Scientist: The target is a DUF892 family protein from Micrococcaceae.

Target sequence: MPHNTIDQMTLHRYLGEHLLGSESGLNHFKAAHHTWAGTAYADRFESLHRQVKDDQADLKRIMDRLGCRQRPLARLLAPVAKLAGHANPFNPLRMRKLAAAQVQLDVLTGLLNAKLRMWQTLLLMLPHDPRLDQALLQDLSHRAESQISQLKALSDETWPERFAPQEHENQEERRR

Starting minibinder: DDDDGFSAMAEFDGLAFKINRLVEDLTDEQFDEVAELGEDEIAQILADNPNVNSLDSYKKLLSQVLSAFKRLVKEVIAQ

Predicted structure:
Amino acid sequence: MPHNTIDQMTLHRYLGEHLLGSESGLNHFKAAHHTWAGTAYADRFESLHRQVKDDQADLKRIMDRLGCRQRPLARLLAPVAKLAGHANPFNPLRMRKLAAAQVQLDVLTGLLNAKLRMWQTLLLMLPHDPRLDQALLQDLSHRAESQISQLKALSDETWPERFAPQEHENQEERRR
Amino acid sequence: DDDDGFSAMAEFDGLAFKINRLVEDLTDEQFDEVAELGEDEIAQILADNPNVNSLDSYKKLLSQVLSAFKRLVKEVIAQ
């Protein structure tokens, strides 16, 4: 049974936790998209949100091929999730304060790096599980690296709006 | 406020991860029983906390939800 030397319970738990973390990541990217709506950065944040959503869909397909249960936690938490969701008075999608955006970007950077490590870890398992698709996992790894680079660029370009708004205004005035 | 909304999202994410760890080793039948019993418990917790209007009240609500599921999982496993 060489192709089943990987501890399936540990693997399924690992992927399940990443799937749960990917839901948090999508919510944080959605919040970032709303923070930057109406700015020159809006399309770049929307593109990242869509890319991360596409990556989650690929993770779900990989988990299906591996026989991973995708446990319906929504049955347990839906009423509580509504308090955290869009209709909740504490809805994070209403938040537009630029000072809070840096921590949000830092959290997103961490989540993207964790996702990259997950793809790379699955790539190490390729010789042990023929259900894993090498080309797909290599593509997902490259997409995660690109997303990390894009988010870094966005963070580096926008930091003055959070920490140095007077200096940011002076620099914008000097351009062009 | 922006900070309260971001923190509330983080608190819910933490709860979701903790609940996932509680139920991940359950059989499908045990999970279904926890979900069934949990429905009544969550309804009662929401009824007892009708005015969730701050981060602190939200954290308190989430703590009660977690405590309820810890108890329910223990009871279902002990059967």

Colleague: All structures and outcomes here are computed predictions, not laboratory measurements.

Scientist: What happens with Met9Val in the binder's first helix and Ile42Val in its second?

Colleague: The design ranks about the same, so neither is kept. Both side chains shrink: Val9 still meets the target's His28 but gives up Asn27, while Val42 holds the target's Pro79 and releases Val80. Together, these losses appear tolerable.

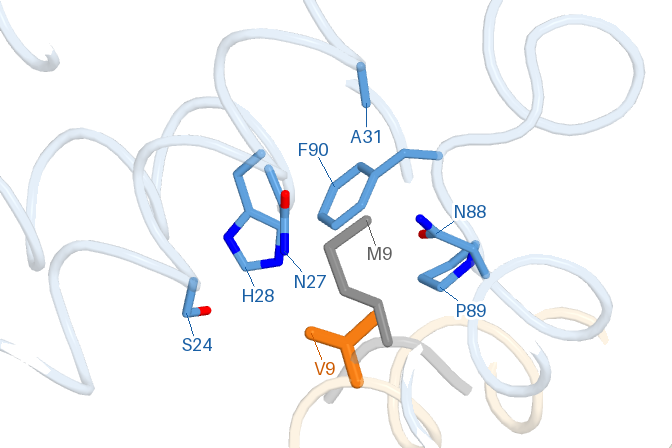
Met9Val near the target's Asn27 and His28, with the old side chain gray, the new one orange and target residues blue. In every panel, a dashed line is a polar contact in that particular model; only those that persist from model to model count as bonds in the text.

Scientist: What about Asp2Ala in the opening loop, with Leu61Val in the third helix?

Colleague: That is expected to be a stronger binder, and becomes the best design so far. Asp2 lay against the target's Lys97, whereas alanine just grazes Leu98. Val61 settles against the target's Leu83, which leucine only brushed, and the binder's Val52 joins it. Closer hydrophobic packing may help, but the two mutations share the credit.

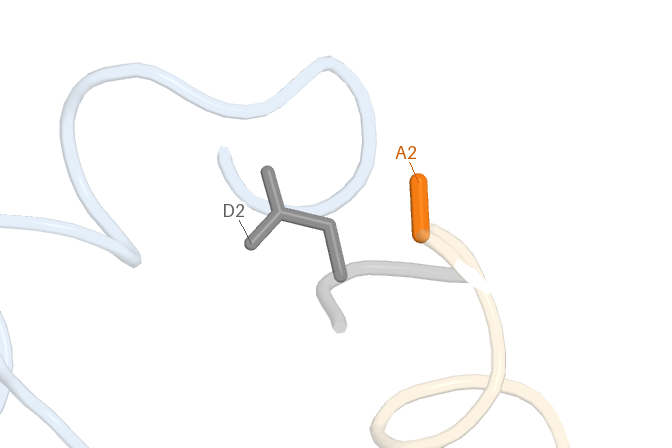
Asp2Ala, with the old binder laid onto the new pose and no target residue close enough to draw.

Scientist: Next come Asp3Ser in the first helix and Phe31Trp in the second.

Colleague: They are predicted to boost binding, and both carry forward. Asp3 had no lasting contact, and serine only skims the target's Leu98 and Ala100. Trp31 keeps phenylalanine's contacts with the target's Arg71 and Pro72 and adds Leu73, which the binder's Ile19 now meets too. A broad ring plausibly suits these arginine, proline and leucine surfaces, though its effect is not isolated.

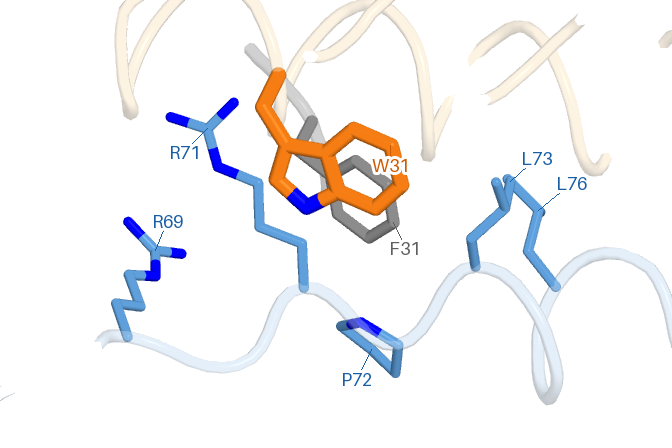
Phe31Trp beside the target's Arg71, Pro72 and Leu73.

Scientist: How do Asp4Tyr and Met9Glu, both in the first helix, fare?

Colleague: They rank worse than the best design so far and are dropped. Asp4 rested against the target's Asn88, but tyrosine finds no steady partner. Met9 lay across the target's Asn27, His28 and Ala31, while glutamate makes only glancing contact. A charge may fit poorly there, or the loosened grip around Asn88 may matter.

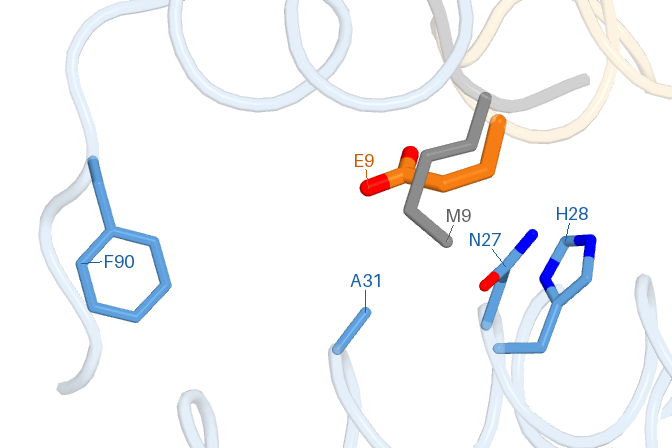
Met9Glu near the target's Asn27, His28 and Ala31.

Scientist: And Phe17Trp in the first helix, with Phe69Ser in the third?

Colleague: Expect a weaker binder, so neither stays. Trp17 retains the target's Leu20 and Gly21 and adds Glu17. Small, polar Ser69, however, loses phenylalanine's contact with the target's Leu76. Giving up that hydrophobic cover is a plausible cost, although tryptophan could also contribute.

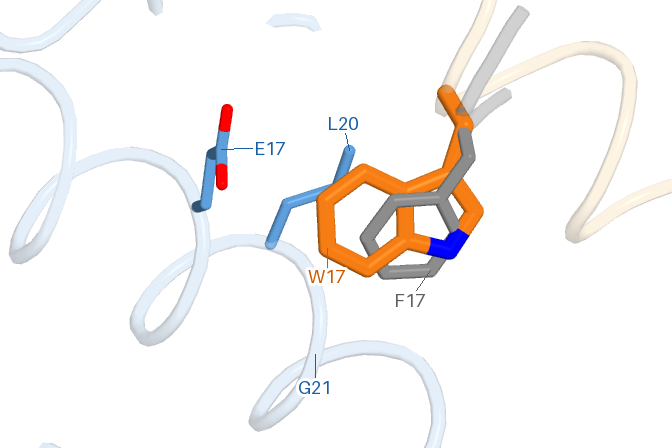
Phe17Trp alongside the target's Glu17, Leu20 and Gly21.

Scientist: What does Gly5Glu in the first helix do alongside Ile42Met in the second?

Colleague: Predicted binding is essentially unchanged, and the pair is set aside. Glycine brushed the target's Asn88 and Phe90; glutamate leans on Gly85. Flexible Met42 adds the target's Leu77 to isoleucine's Leu76 and Val80. Meanwhile, the binder's Trp31 and Val61 lose contact with the target's Leu73 and Leu83, respectively, so gains and losses may cancel.

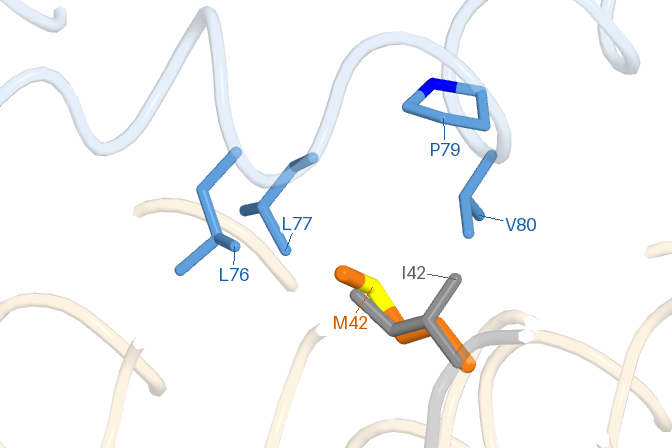
Ile42Met among the target's Leu76, Leu77, Pro79 and Val80.

Scientist: Suppose the first helix takes Gly5Ala and Phe6Tyr.

Colleague: The ranking hardly moves, and neither is adopted. Ala5, like glycine, only grazes the target near Asn88. Tyr6 keeps the target's Gln104 but trades phenylalanine's His28 and Val103 for Met95 and Ala100. This looks like an even exchange of packing partners.

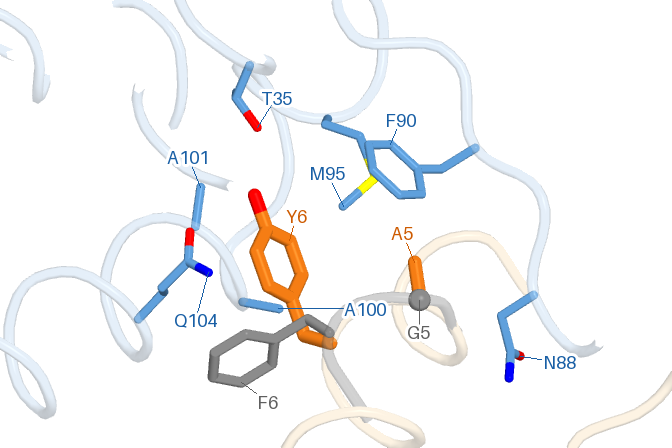
Phe6Tyr and Gly5Ala near the target's Asn88, Met95, Ala100 and Gln104.

Scientist: What about Asp4Leu in the first helix and Trp31Glu in the second?

Colleague: They are predicted to diminish binding sharply and are discarded. Leu4 meets the target's Asn88, as aspartate did. Glu31 forms salt bridges with the target's Arg69 and Arg71 and keeps Pro72, but loses Leu73. The binder's Phe17 also slips off the target's Leu20 and Gly21. Exposed charge pairs may be a poor substitute for a large ring, though losing Asp4 could hurt too.

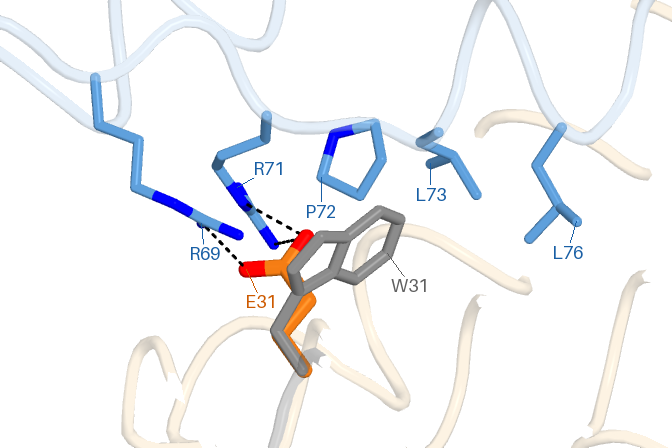
Trp31Glu beside the target's Arg69, Arg71, Pro72 and Leu73.

Scientist: Now Ala2Tyr in the opening loop, with Leu46Lys in the second helix?

Colleague: That design ranks far worse, so it goes no further. Position 2 switches from the target's Arg94 to Leu98, and the binder's Asp1 and Asp4 both let go of the target's Asn88. Leu46 sat against the target's Pro79, which lysine scarcely reaches. Bulk may disturb the binder's tip, and charge may be unwelcome beside a nonpolar proline.

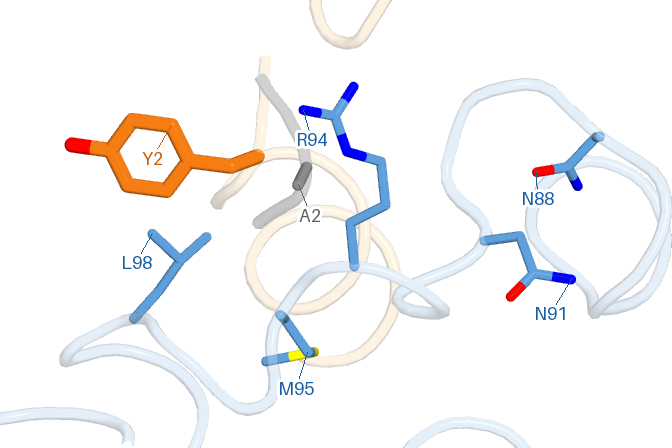
Ala2Tyr near the target's Asn88, Arg94 and Leu98.

Scientist: How about Phe12His in the first helix and Asp32Tyr in the second?

Colleague: They leave the ranking roughly level and are not retained. The smaller, more polar His12 keeps the target's Val80 and Ala81 but loses Leu77. Tyr32 gives up aspartate's salt bridge to the target's Arg69 without finding a replacement. Neither contact seems essential here.

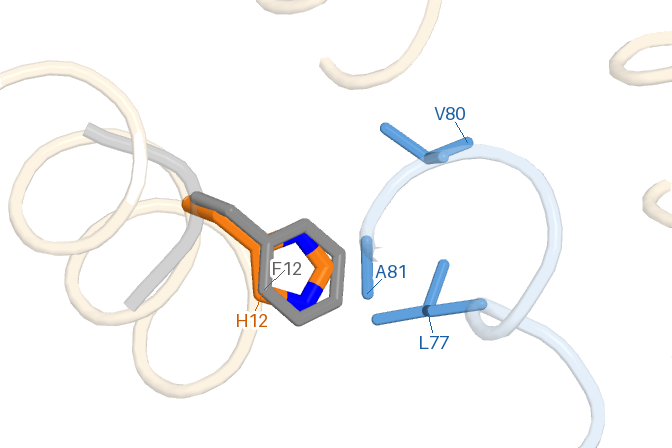
Phe12His facing the target's Leu77, Val80 and Ala81.

Scientist: What comes of Phe6Leu and Ala16Met, both in the first helix?

Colleague: The result is expected to be a stronger binder, and is now the best design so far. Leu6 keeps the target's Val103 and Gln104, exchanging His28 for Met95 and Ala100. Ala16 met only the target's Leu20, while methionine extends to Ser24 and Leu77 too. The binder's Phe69 also gains the target's Leu77. A long, flexible side chain probably fills spare room between the leucines, but Leu6 may contribute as well.

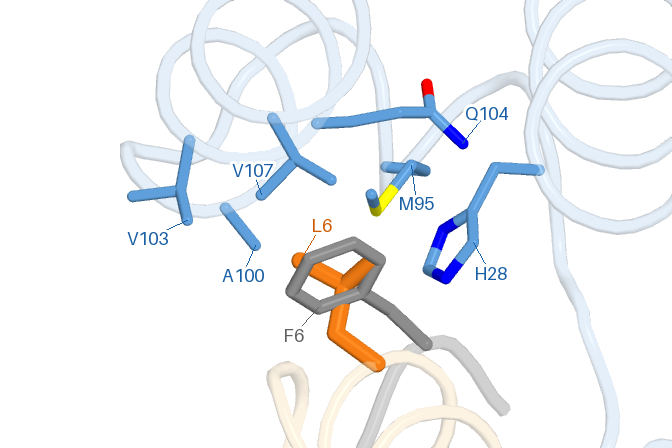
Phe6Leu among the target's His28, Met95, Ala100, Val103 and Gln104.

Scientist: And Phe12Tyr in the first helix, with Phe69Tyr in the third?

Colleague: Predicted binding is greatly diminished, so both phenylalanines stay. Tyr12 keeps the target's Leu77, Val80 and Ala81. Tyr69 hydrogen-bonds to the backbone of the target's Leu76 but loses Leu77, and the binder's Ile19 and Trp31 come away from the target's Leu73. The added hydroxyls may crowd this hydrophobic face or be costly to bury.

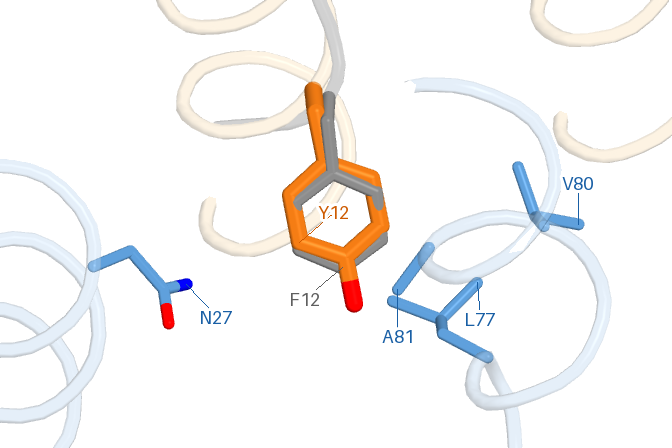
Phe12Tyr next to the target's Leu77, Val80 and Ala81.

Scientist: Take Ile19Leu in the first helix and Leu26Arg in the loop after it.

Colleague: That ranks worse, and neither is carried on. Leu19 meets the target's Leu73 and Leu77 just as isoleucine did, and Arg26 preserves the backbone hydrogen bond to the target's Arg71. These contacts don't explain the drop. Positive charge near the target's arginines might, as might the binder's Asn20 and Phe69 losing their respective contacts with the target's Leu73 and Leu77.

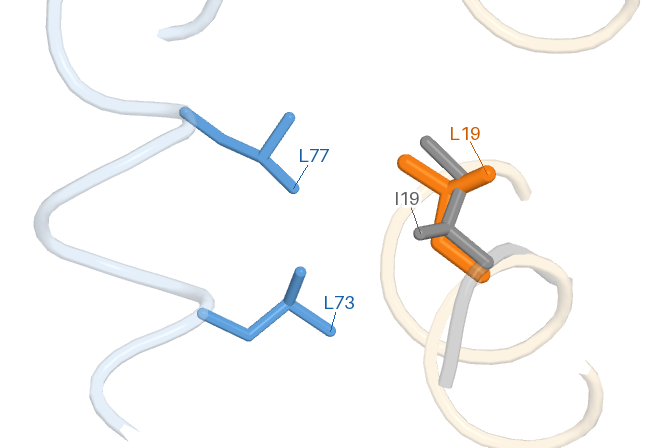
Ile19Leu against the target's Leu73 and Leu77.

Scientist: What do Phe12Trp and Met16Ile do in the first helix?

Colleague: They are expected to make a much weaker binder and are left behind. Trp12 keeps phenylalanine's partners and hydrogen-bonds to the backbone of the target's Leu77. Ile16 trades the target's Ser24 for Leu73 and Ala74. Yet the binder's Asn20, Ile42 and Phe69 each lose contact with the target. A larger ring and a branched side chain may displace their neighbours.

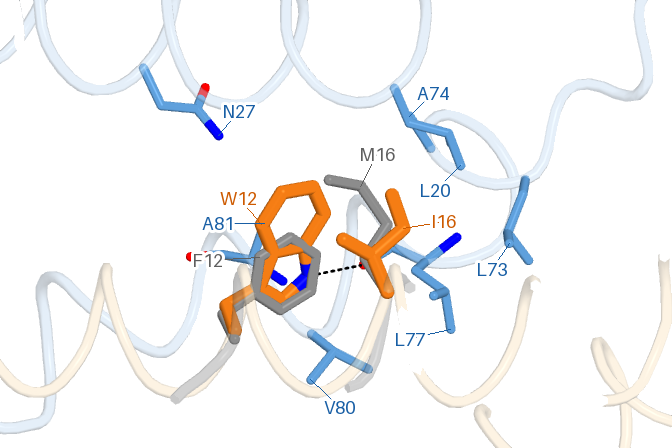
Met16Ile and Phe12Trp near the target's Leu20, Leu73, Ala74, Leu77, Val80 and Ala81.

Scientist: And Met9Ile with Asp13Glu, in the same helix?

Colleague: The pair is predicted to diminish binding and is not kept. Ile9 holds the target's His28 but loses Asn27 and Ala31. Asp13 hydrogen-bonded to the target's Ser24 and His28; the longer glutamate touches both but bonds only to His28. Since valine at position 9 was tolerated in an earlier pairing, the lost hydrogen bond is a reasonable, unproven suspect.

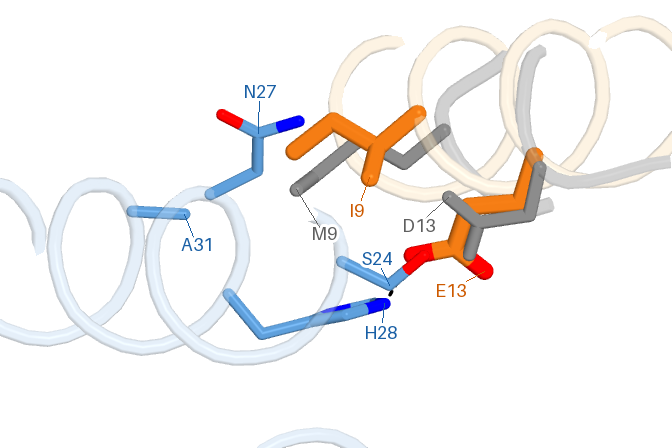
Met9Ile and Asp13Glu beside the target's Ser24, Asn27, His28 and Ala31.

Scientist: What about Asp13Ser and Leu15Phe, also in the first helix?

Colleague: This round ranks worse, so both are dropped. Ser13 keeps the hydrogen bond to the target's Ser24 but loses the one to His28. Phe15 lies against the target's Leu77 and Val80, where leucine only skimmed Val80. As with glutamate at position 13, the binder's Met16 leaves the target's Ser24. Aspartate may be what holds this polar patch together, though neither replacement appears alone.

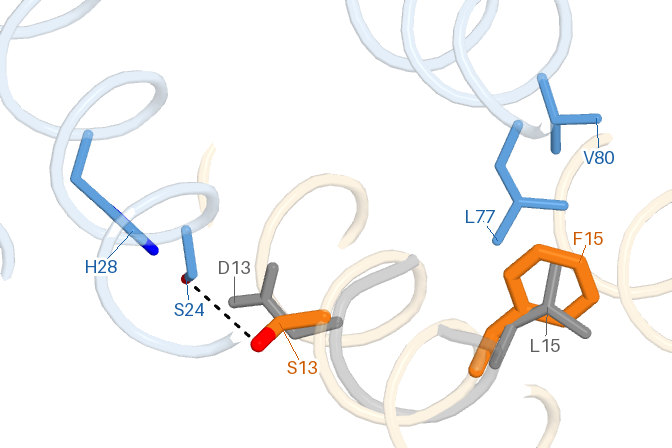
Asp13Ser and Leu15Phe near the target's Ser24, His28, Leu77 and Val80.

Scientist: Which design comes out best overall?

Colleague: The one carrying Asp2Ala, Asp3Ser, Phe6Leu, Ala16Met, Phe31Trp and Leu61Val. It ranks far better than the start, and its interface is predicted with confidence.

Final sequence: DASDGLSAMAEFDGLMFKINRLVEDLTDEQWDEVAELGEDEIAQILADNPNVNSLDSYKKVLSQVLSAFKRLVKEVIAQ

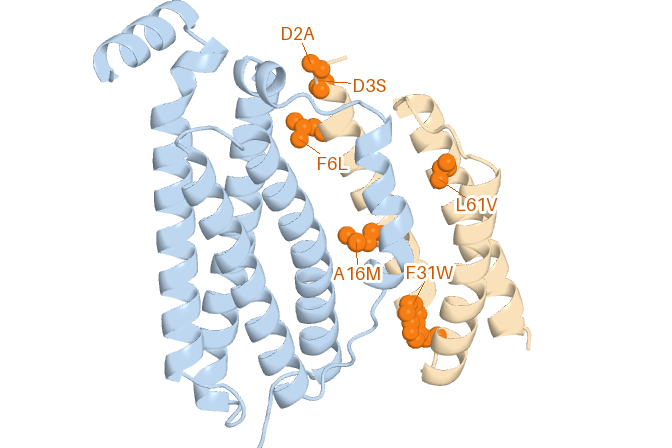
The final complex, with the target pale blue, the binder pale orange and side chains that differ from the start as orange spheres.

Scientist: So what does this target want from a binder?

Colleague: The predictions favor well-fitted hydrophobic cover of the target's Leu20 and its helix from Leu73 to Ala87. The binder supplies this through Phe12, Met16, Phe17, Ile19, Ile42, Leu46, Tyr58, Val61 and Phe69. At the ends of the interface, they favor a large aromatic at binder position 31, against the target's Arg71, Pro72 and Leu73, and leucine at position 6, near the target's Met95 and Val103.

Polar contacts complete the fit. The binder's Asp13 bridges the target's Ser24 and His28, Asp28 pairs with the target's Arg69 and Arg71, and Asp1 and Asp4 meet the target's Asn88.

The predictions lean against rings larger than phenylalanine at binder position 12, polar replacements at 69, bulk at 2, charge at 9, 26, 31 or 46, and replacing Asp4 or Asp13. Because the mutations come in pairs, each warning is an inference. Across the rounds, a new salt bridge or hydrogen bond does not appear to compensate for disturbed hydrophobic packing.